Editing a minibinder against a viral ubiquitin-like domain-containing protein

The target is a ubiquitin-like domain-containing protein from an unclassified virus, or possibly one domain of it: MQLFTRGLYKCTLDVTSDTTVIELFDMIMTKMSWVCREDVYIIHNGRVLDITSDMTISEAKIKQLATLDICGRLRGNCPKCNDVSNSITKNND

The starting binder has 63 residues: SELEEFMRRVMSNPKVGEDAKSFFMEMYDQIKAVKDPEKRERDKRQLFGYYRNYLAAQAAANS

Modelled complex:
């Protein structure tokens, strides 16, 4: 089945109804590999998808050709951005 | 400002894909809405870090 994203990142996903929401989230984060997982959340039908459960796409009532909203927030505290980048880039603002 | 100069650099860089520009623009808009100057500075630094991460990821994908 085919899903679409919009918002922070636009892509098309090819999944099955047995794909879990966690797996779906991982597929998206692989495409957005430069972004911390903790800064991203997905909204469908006005609800934030629960990535902490083993819920499948079918159980989440996500249907063929659904559009997922990729949302995010900056927290000022991301290991990918703060620990390594700050120490390396002090001379390259 | 430093943030505005950063955004011009990001948006004019041919190595930045159109999908990634949406991310940077949205985060920029969120930073501008932050009222606390200390939080705004931390979020700005985080966004600069994301840009470096993005360029590194693009270089790895092209190698």
């Amino acid at each position: 089945m085919q899903l679409f994203t919009r918002g922070l990142y636009k892509c098309t996903l090819d999944v099955t109804s047995d794909t879990t929401v966690i797996e779906l989230f991982d597929m998206i984060m692989t495409k957005m590999s430069w972004v911390c997982r903790e800064d991203v959340y997905i909204i469908h039908n006005g609800r934030v998808l629960d990535i902490t459960s083993d819920m499948t796409i079918s159980e989440a009532k996500i249907k063929q050709l659904a559009t997922l909203d990729i949302c995010g927030r900056l927290r000022g505290n991301c290991p990918k951005c703060n620990d390594v980048s700050n120490s390396i880039t002090k001379n390259n603002d | 400002s430093e943030l505005e100069e950063f955004m011009r650099r990001v948006m004019s860089n041919p190595k930045v894909g159109e999908d990634a520009k949406s991310f940077f623009m949205e985060m920029y808009d969120q930073i501008k809405a932050v009222k606390d100057p200390e939080k705004r500075e931390r979020d700005k630094r985080q966004l600069f870090g994301y840009y470096r991460n993005y360029l590194a990821a693009q270089a790895a994908a092209n190698s």

The site is mostly target loops, around Leu8, around Trp34 and from Arg73 to Cys81, plus Asp39 in a helix and Gly72 in a strand. The binder meets it with helices 2 and 3. All structures and binding effects here are computed, not measured.

Step 1 is D19N in helix 2, where Asp19 rests against target Tyr9. The edited binder should bind more avidly than the starting design, so the edit stays. Asn19 keeps that contact, reaches target Lys10 and hydrogen-bonds to its backbone. An amide can donate a hydrogen bond where a carboxylate cannot, which may explain the gain.

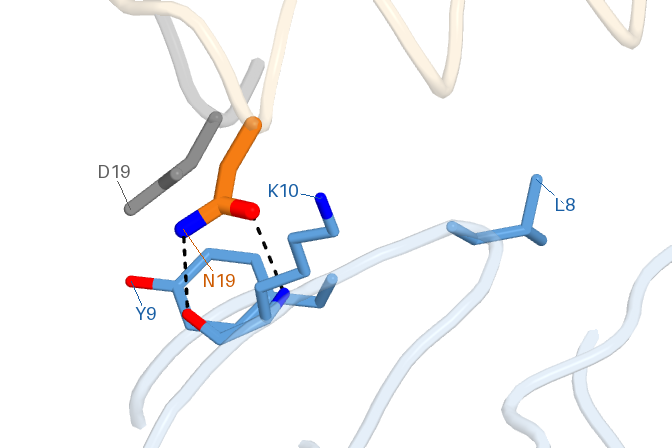
D19N beside target Leu8, Tyr9 and Lys10, with the old side chain gray, the new one orange and target residues blue. In every panel, a dashed line is a polar contact in that particular model; some don't hold up in repeat predictions, and the text doesn't count them.

Step 2 pairs F23W in helix 2 with D43E in helix 3. Phe23 touches target Leu8 and Val35; Asp43 touches target Leu74 and bonds to the Gly76 backbone. The pair is predicted to hinder binding and is dropped. Trp23 adds target Trp34 and Leu74, but Glu43 loses the bond and binder Met27 leaves target Leu8. The larger ring may crowd its neighbour, though either edit could be responsible.

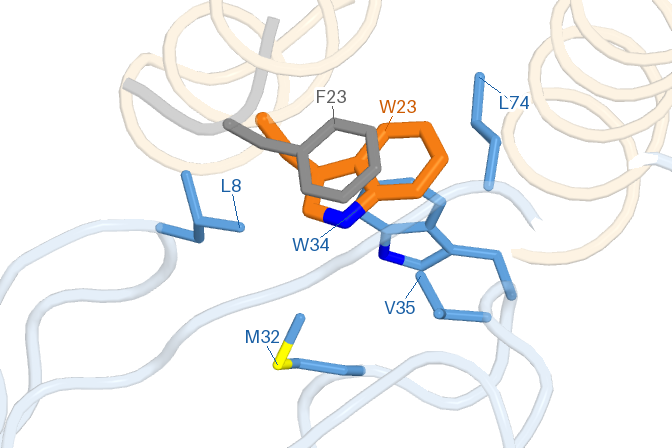
F23W among target Leu8, Met32, Trp34, Val35 and Leu74.

Step 3 is N19W, replacing the asparagine that meets target Tyr9 and Lys10. Predicted binding moves downward from the best design so far, so Asn19 stays. Trp19 touches only target Lys10, without the backbone bond, suggesting that a well-placed amide matters more here than bulk.

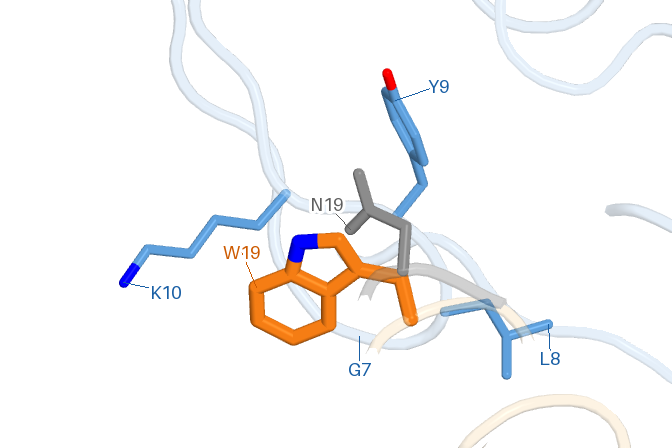
N19W beside target Gly7, Leu8, Tyr9 and Lys10.

Step 4 combines Q30R and Y50I. Gln30, in helix 2, bonds to the target's Gly72 backbone. Tyr50, in helix 3, nestles among target Trp34, Val35, Cys36 and Leu74, hydrogen-bonding to Asp39 and the Cys36 backbone. Predicted affinity is greatly diminished, and both edits go. Arg30 keeps its bond, whereas Ile50 touches only target Trp34 and Cys81. Losing tyrosine's ring and hydroxyl is the likelier cause, though it is not isolated.

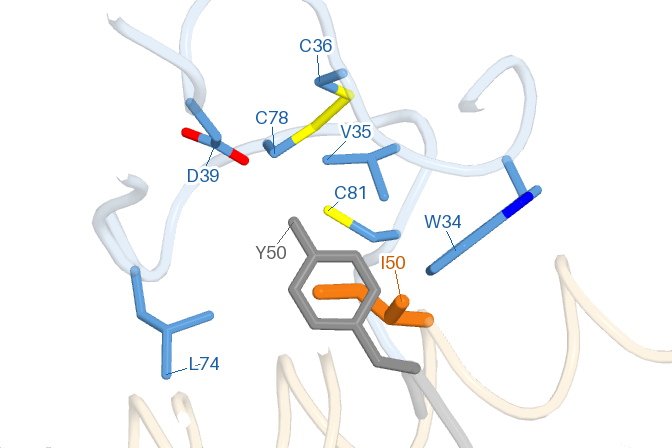
Y50I with target Trp34, Cys36, Asp39, Leu74 and Cys81.

Step 5 makes F24L, E26Y, Y50L and N53E. Phe24 grazes target Trp34, Asn53 lies against it, Glu26 meets target Leu8, and Tyr50 has the network just described. The modelled complex is far less stable, and the set is discarded. No reliable pose emerges, so there are no new contacts to read. Leucine cannot make tyrosine's side-chain hydrogen bonds, which may contribute.

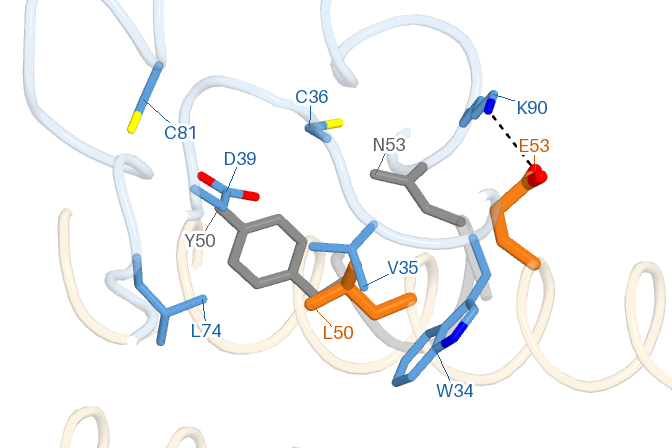
Y50L and N53E with target Trp34, Val35, Cys36 and Asp39.

Step 6 brings N19D, Q30R, D43Y and N53F. The first three old residues bond to the target backbone at Lys10, Gly72 and Gly76 respectively, and Asn53 touches target Trp34. This binder should bind far less avidly than the best design so far and is not kept. Its placement is uncertain. Disturbing several polar contacts together may be too much even with Tyr50 present.

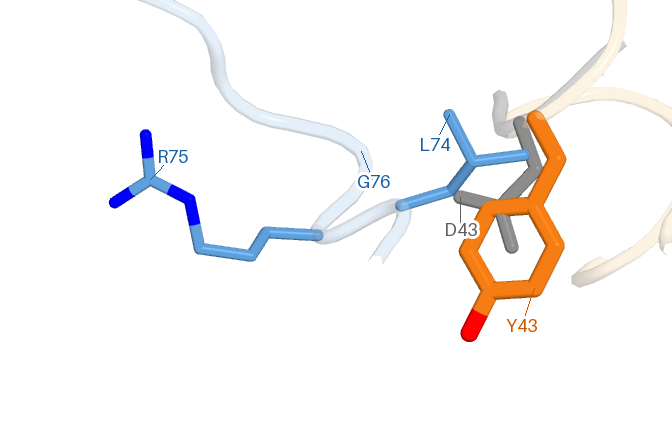
D43Y beside target Leu74, Arg75 and Gly76.

Step 7 is M27R in helix 2, where Met27 lies against target Leu8, Gly72, Arg73 and Leu74. The edit is predicted to hinder binding severely and is rejected. There is no trustworthy pose, but a charge probably fits poorly between the target's leucines and near its Arg73.

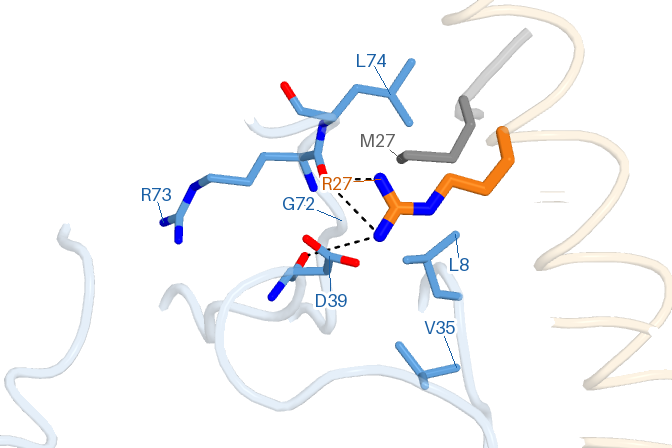
M27R among target Leu8, Gly72, Arg73 and Leu74.

Step 8 joins F24H and E26I in helix 2. Phe24 only brushes target Trp34, while Glu26 contacts target Leu8. Predicted binding moves upward, and both edits carry forward. His24 has no lasting target contact, and Ile26 covers target Gly7 as well as Leu8. A nonpolar partner plausibly suits that leucine better, although the edits' effects cannot be separated.

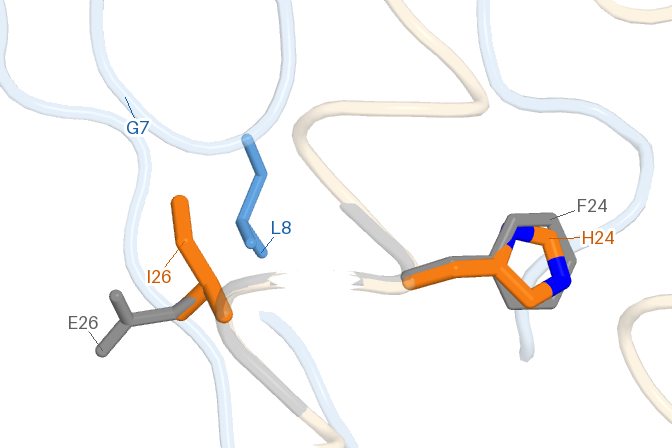
E26I and F24H with target Gly7 and Leu8, the old binder overlaid on the new pose.

Step 9 is I31K in helix 2, where Ile31 leans on target Leu74. Expected affinity falls far below that of the best design so far, so Ile31 stays. Lys31 finds no steady partner, and binder Asp43 loses its bond to target Gly76. Nonpolar cover on that target leucine probably helps seat the loop beyond it.

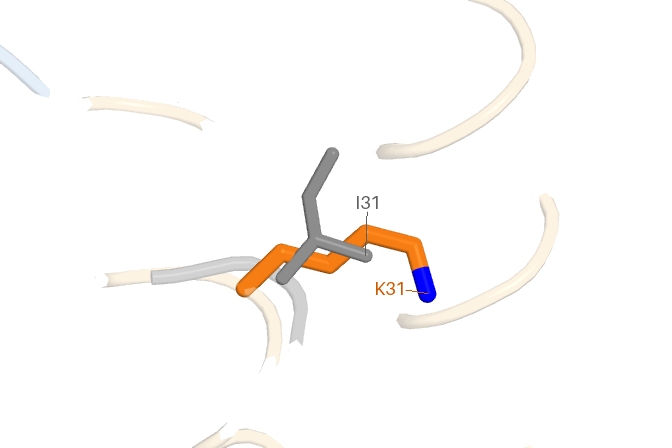
I31K, with the old binder overlaid on the new pose.

Step 10 makes S22T, H24F, Q30R and E38D. Ser22 skims target Gly7, Gln30 bonds to target Gly72, and neither His24 nor helix 3's Glu38 steadily touches the target. The complex is computed to be less stable, and none carries forward. Arg30 keeps the bond and the other new residues touch little or nothing, but binder Ile26 loses target Gly7 and binder Met27 loses target Gly72. Looser packing along helix 2 may be the cost.

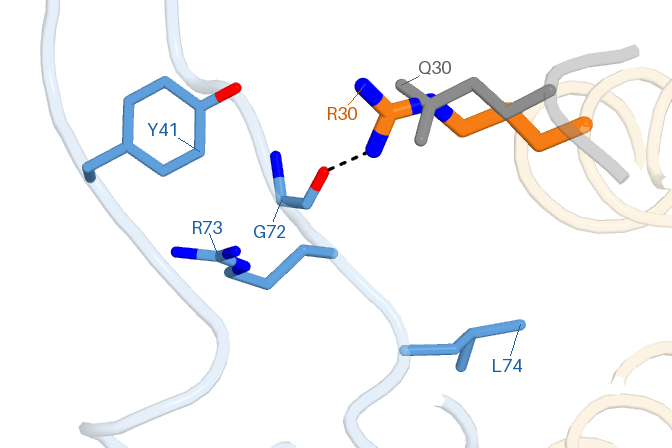
Q30R near target Tyr41, Gly72, Arg73 and Leu74.

Step 11 changes helix 3 with Q46F, Y50L, R52T and N53G. Gln46 bonds to target Asp39 and the Arg75 and Gly76 backbone, Tyr50 to target Asp39 and Cys36, and Asn53 now to the target's Trp34 backbone; Arg52 hardly reaches the target. This binder should bind much less avidly and is set aside. Its pose is unresolved, but the new side chains cannot make those bonds, and glycine may also weaken the helix.

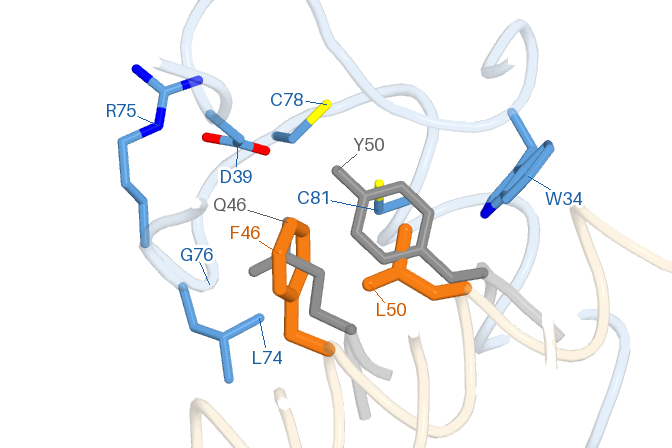
Q46F and Y50L with target Trp34, Asp39, Leu74, Arg75 and Gly76.

Step 12 is D43E with N53D. Asp43 bonds to the target backbone at Gly76, and Asn53 at Trp34. The pair is predicted to be roughly binding-neutral, leaving the best design so far unchanged. Both bonds vanish, while Glu43 still touches target Leu74 and Asp53 grazes target Trp34 and Lys80. These bonds seem dispensable, perhaps because water replaces them easily.

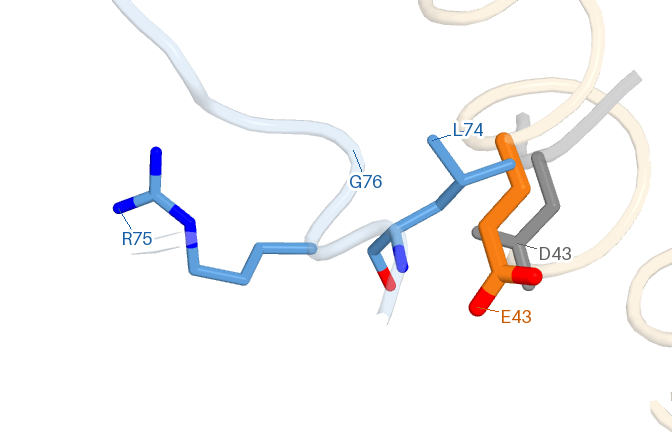
D43E beside target Leu74, Arg75 and Gly76.

Step 13 is E4D in helix 1, where Glu4 has no consistent target contact. Predicted binding shows no real shift, and the edit is not adopted. Asp4 is equally unengaged and keeps the same charge, which probably explains it.

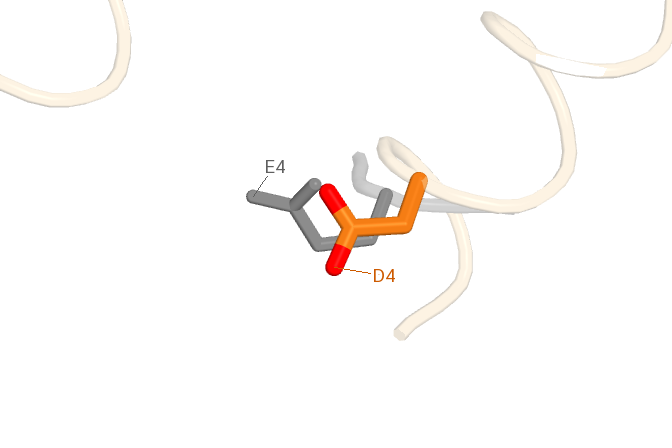
A close-up of E4D on the binder.

Step 14 combines N13D, S22T, D43K and A57V. Asn13 sits in a loop without a target partner, Ser22 and helix 3's Ala57 brush target Gly7 and Ser33 respectively, and Asp43 meets target Leu74 and Gly76. Predicted affinity improves over the best design so far, and all four are kept. Lys43 touches target Leu74 and bonds to its backbone, Val57 settles against target Trp34, and Asp13 and Thr22 add no contacts. The new bond or the extra nonpolar cover could explain the gain.

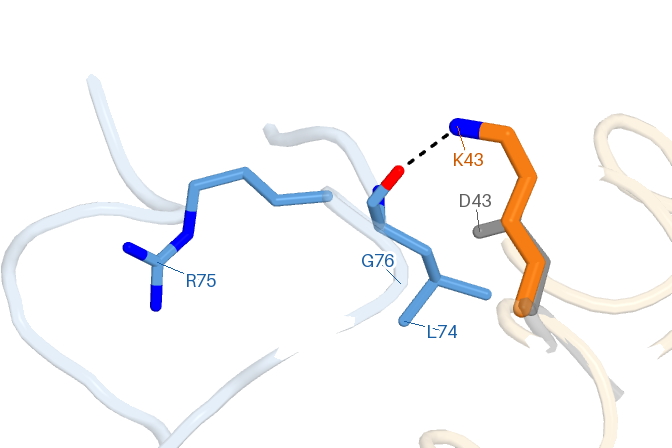
D43K beside target Leu74, Arg75 and Gly76.

Step 15 makes N19T, Y50K, N53Q and Y54V. Asn19 bonds to target Lys10, while Tyr50, Asn53 and Tyr54 gather around target Trp34. The modelled complex is much less stable, and the edits are dropped. No dependable pose results; removing both aromatic rings from that tryptophan's surroundings is a plausible cause.

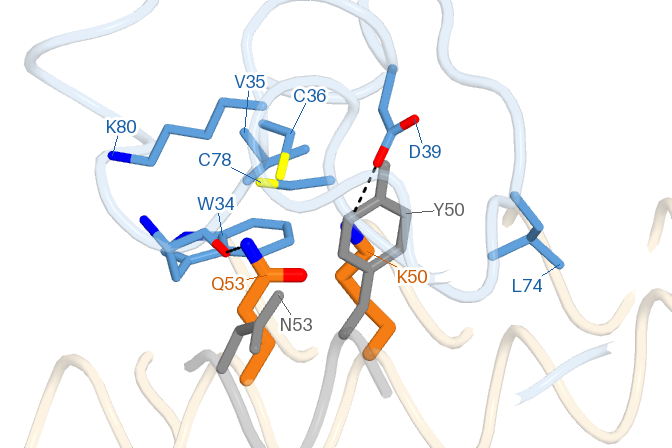
Y50K and N53Q with target Trp34, Cys36, Asp39 and Leu74.

Step 16 is K43D, reverting the lysine that bonds to the target's Leu74 backbone. The binder should bind about as avidly as the best design so far, so Lys43 stays. Asp43 still touches target Leu74 and bonds to the Gly76 backbone instead. Either charge apparently serves, which points to the other edits for the gain in step 14, perhaps A57V.

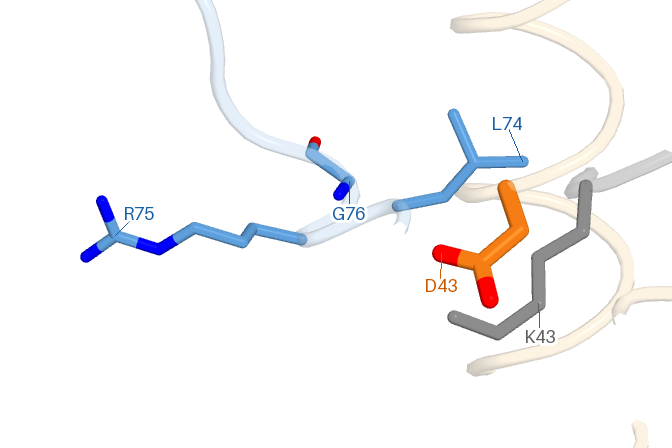
K43D beside target Leu74, Arg75 and Gly76.

The best design overall comes from step 14 and is predicted, with a confident interface, to bind far better than the start. It carries N13D, D19N, S22T, F24H, E26I, D43K and A57V: SELEEFMRRVMSDPKVGENAKTFHMIMYDQIKAVKDPEKRERKKRQLFGYYRNYLAVQAAANS

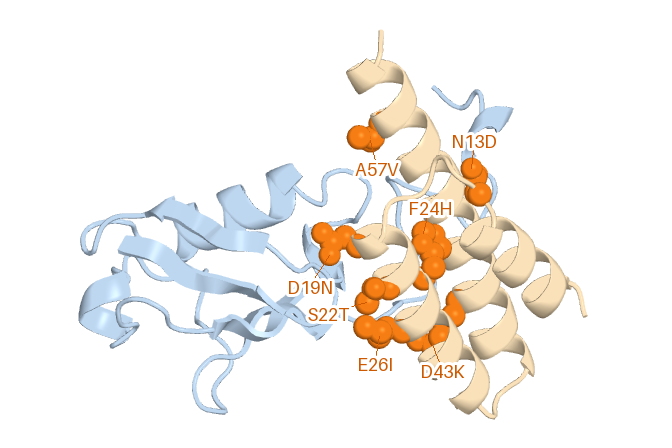
The final complex, with the target pale blue, the binder pale orange and side chains that differ from the start as orange spheres.

For this target, the predictions favor a nonpolar face on helix 2, with binder Phe23, Ile26, Met27 and Ile31 covering target Leu8 and Leu74, and a small amide at binder position 19 for the target's Lys10 backbone. On helix 3 they favor Gln46 and Tyr50 bonding to target Asp39 and nearby backbone, with binder Tyr54 and Val57 against target Trp34, though that evidence comes from combined edits. Binder position 43 accepts either charge, and 53 appears to tolerate aspartate. Avoid positive charges at binder positions 27 and 31 and tryptophan at 19, be wary of tryptophan at 23, and keep Tyr50, since every design lacking it is predicted to bind far worse.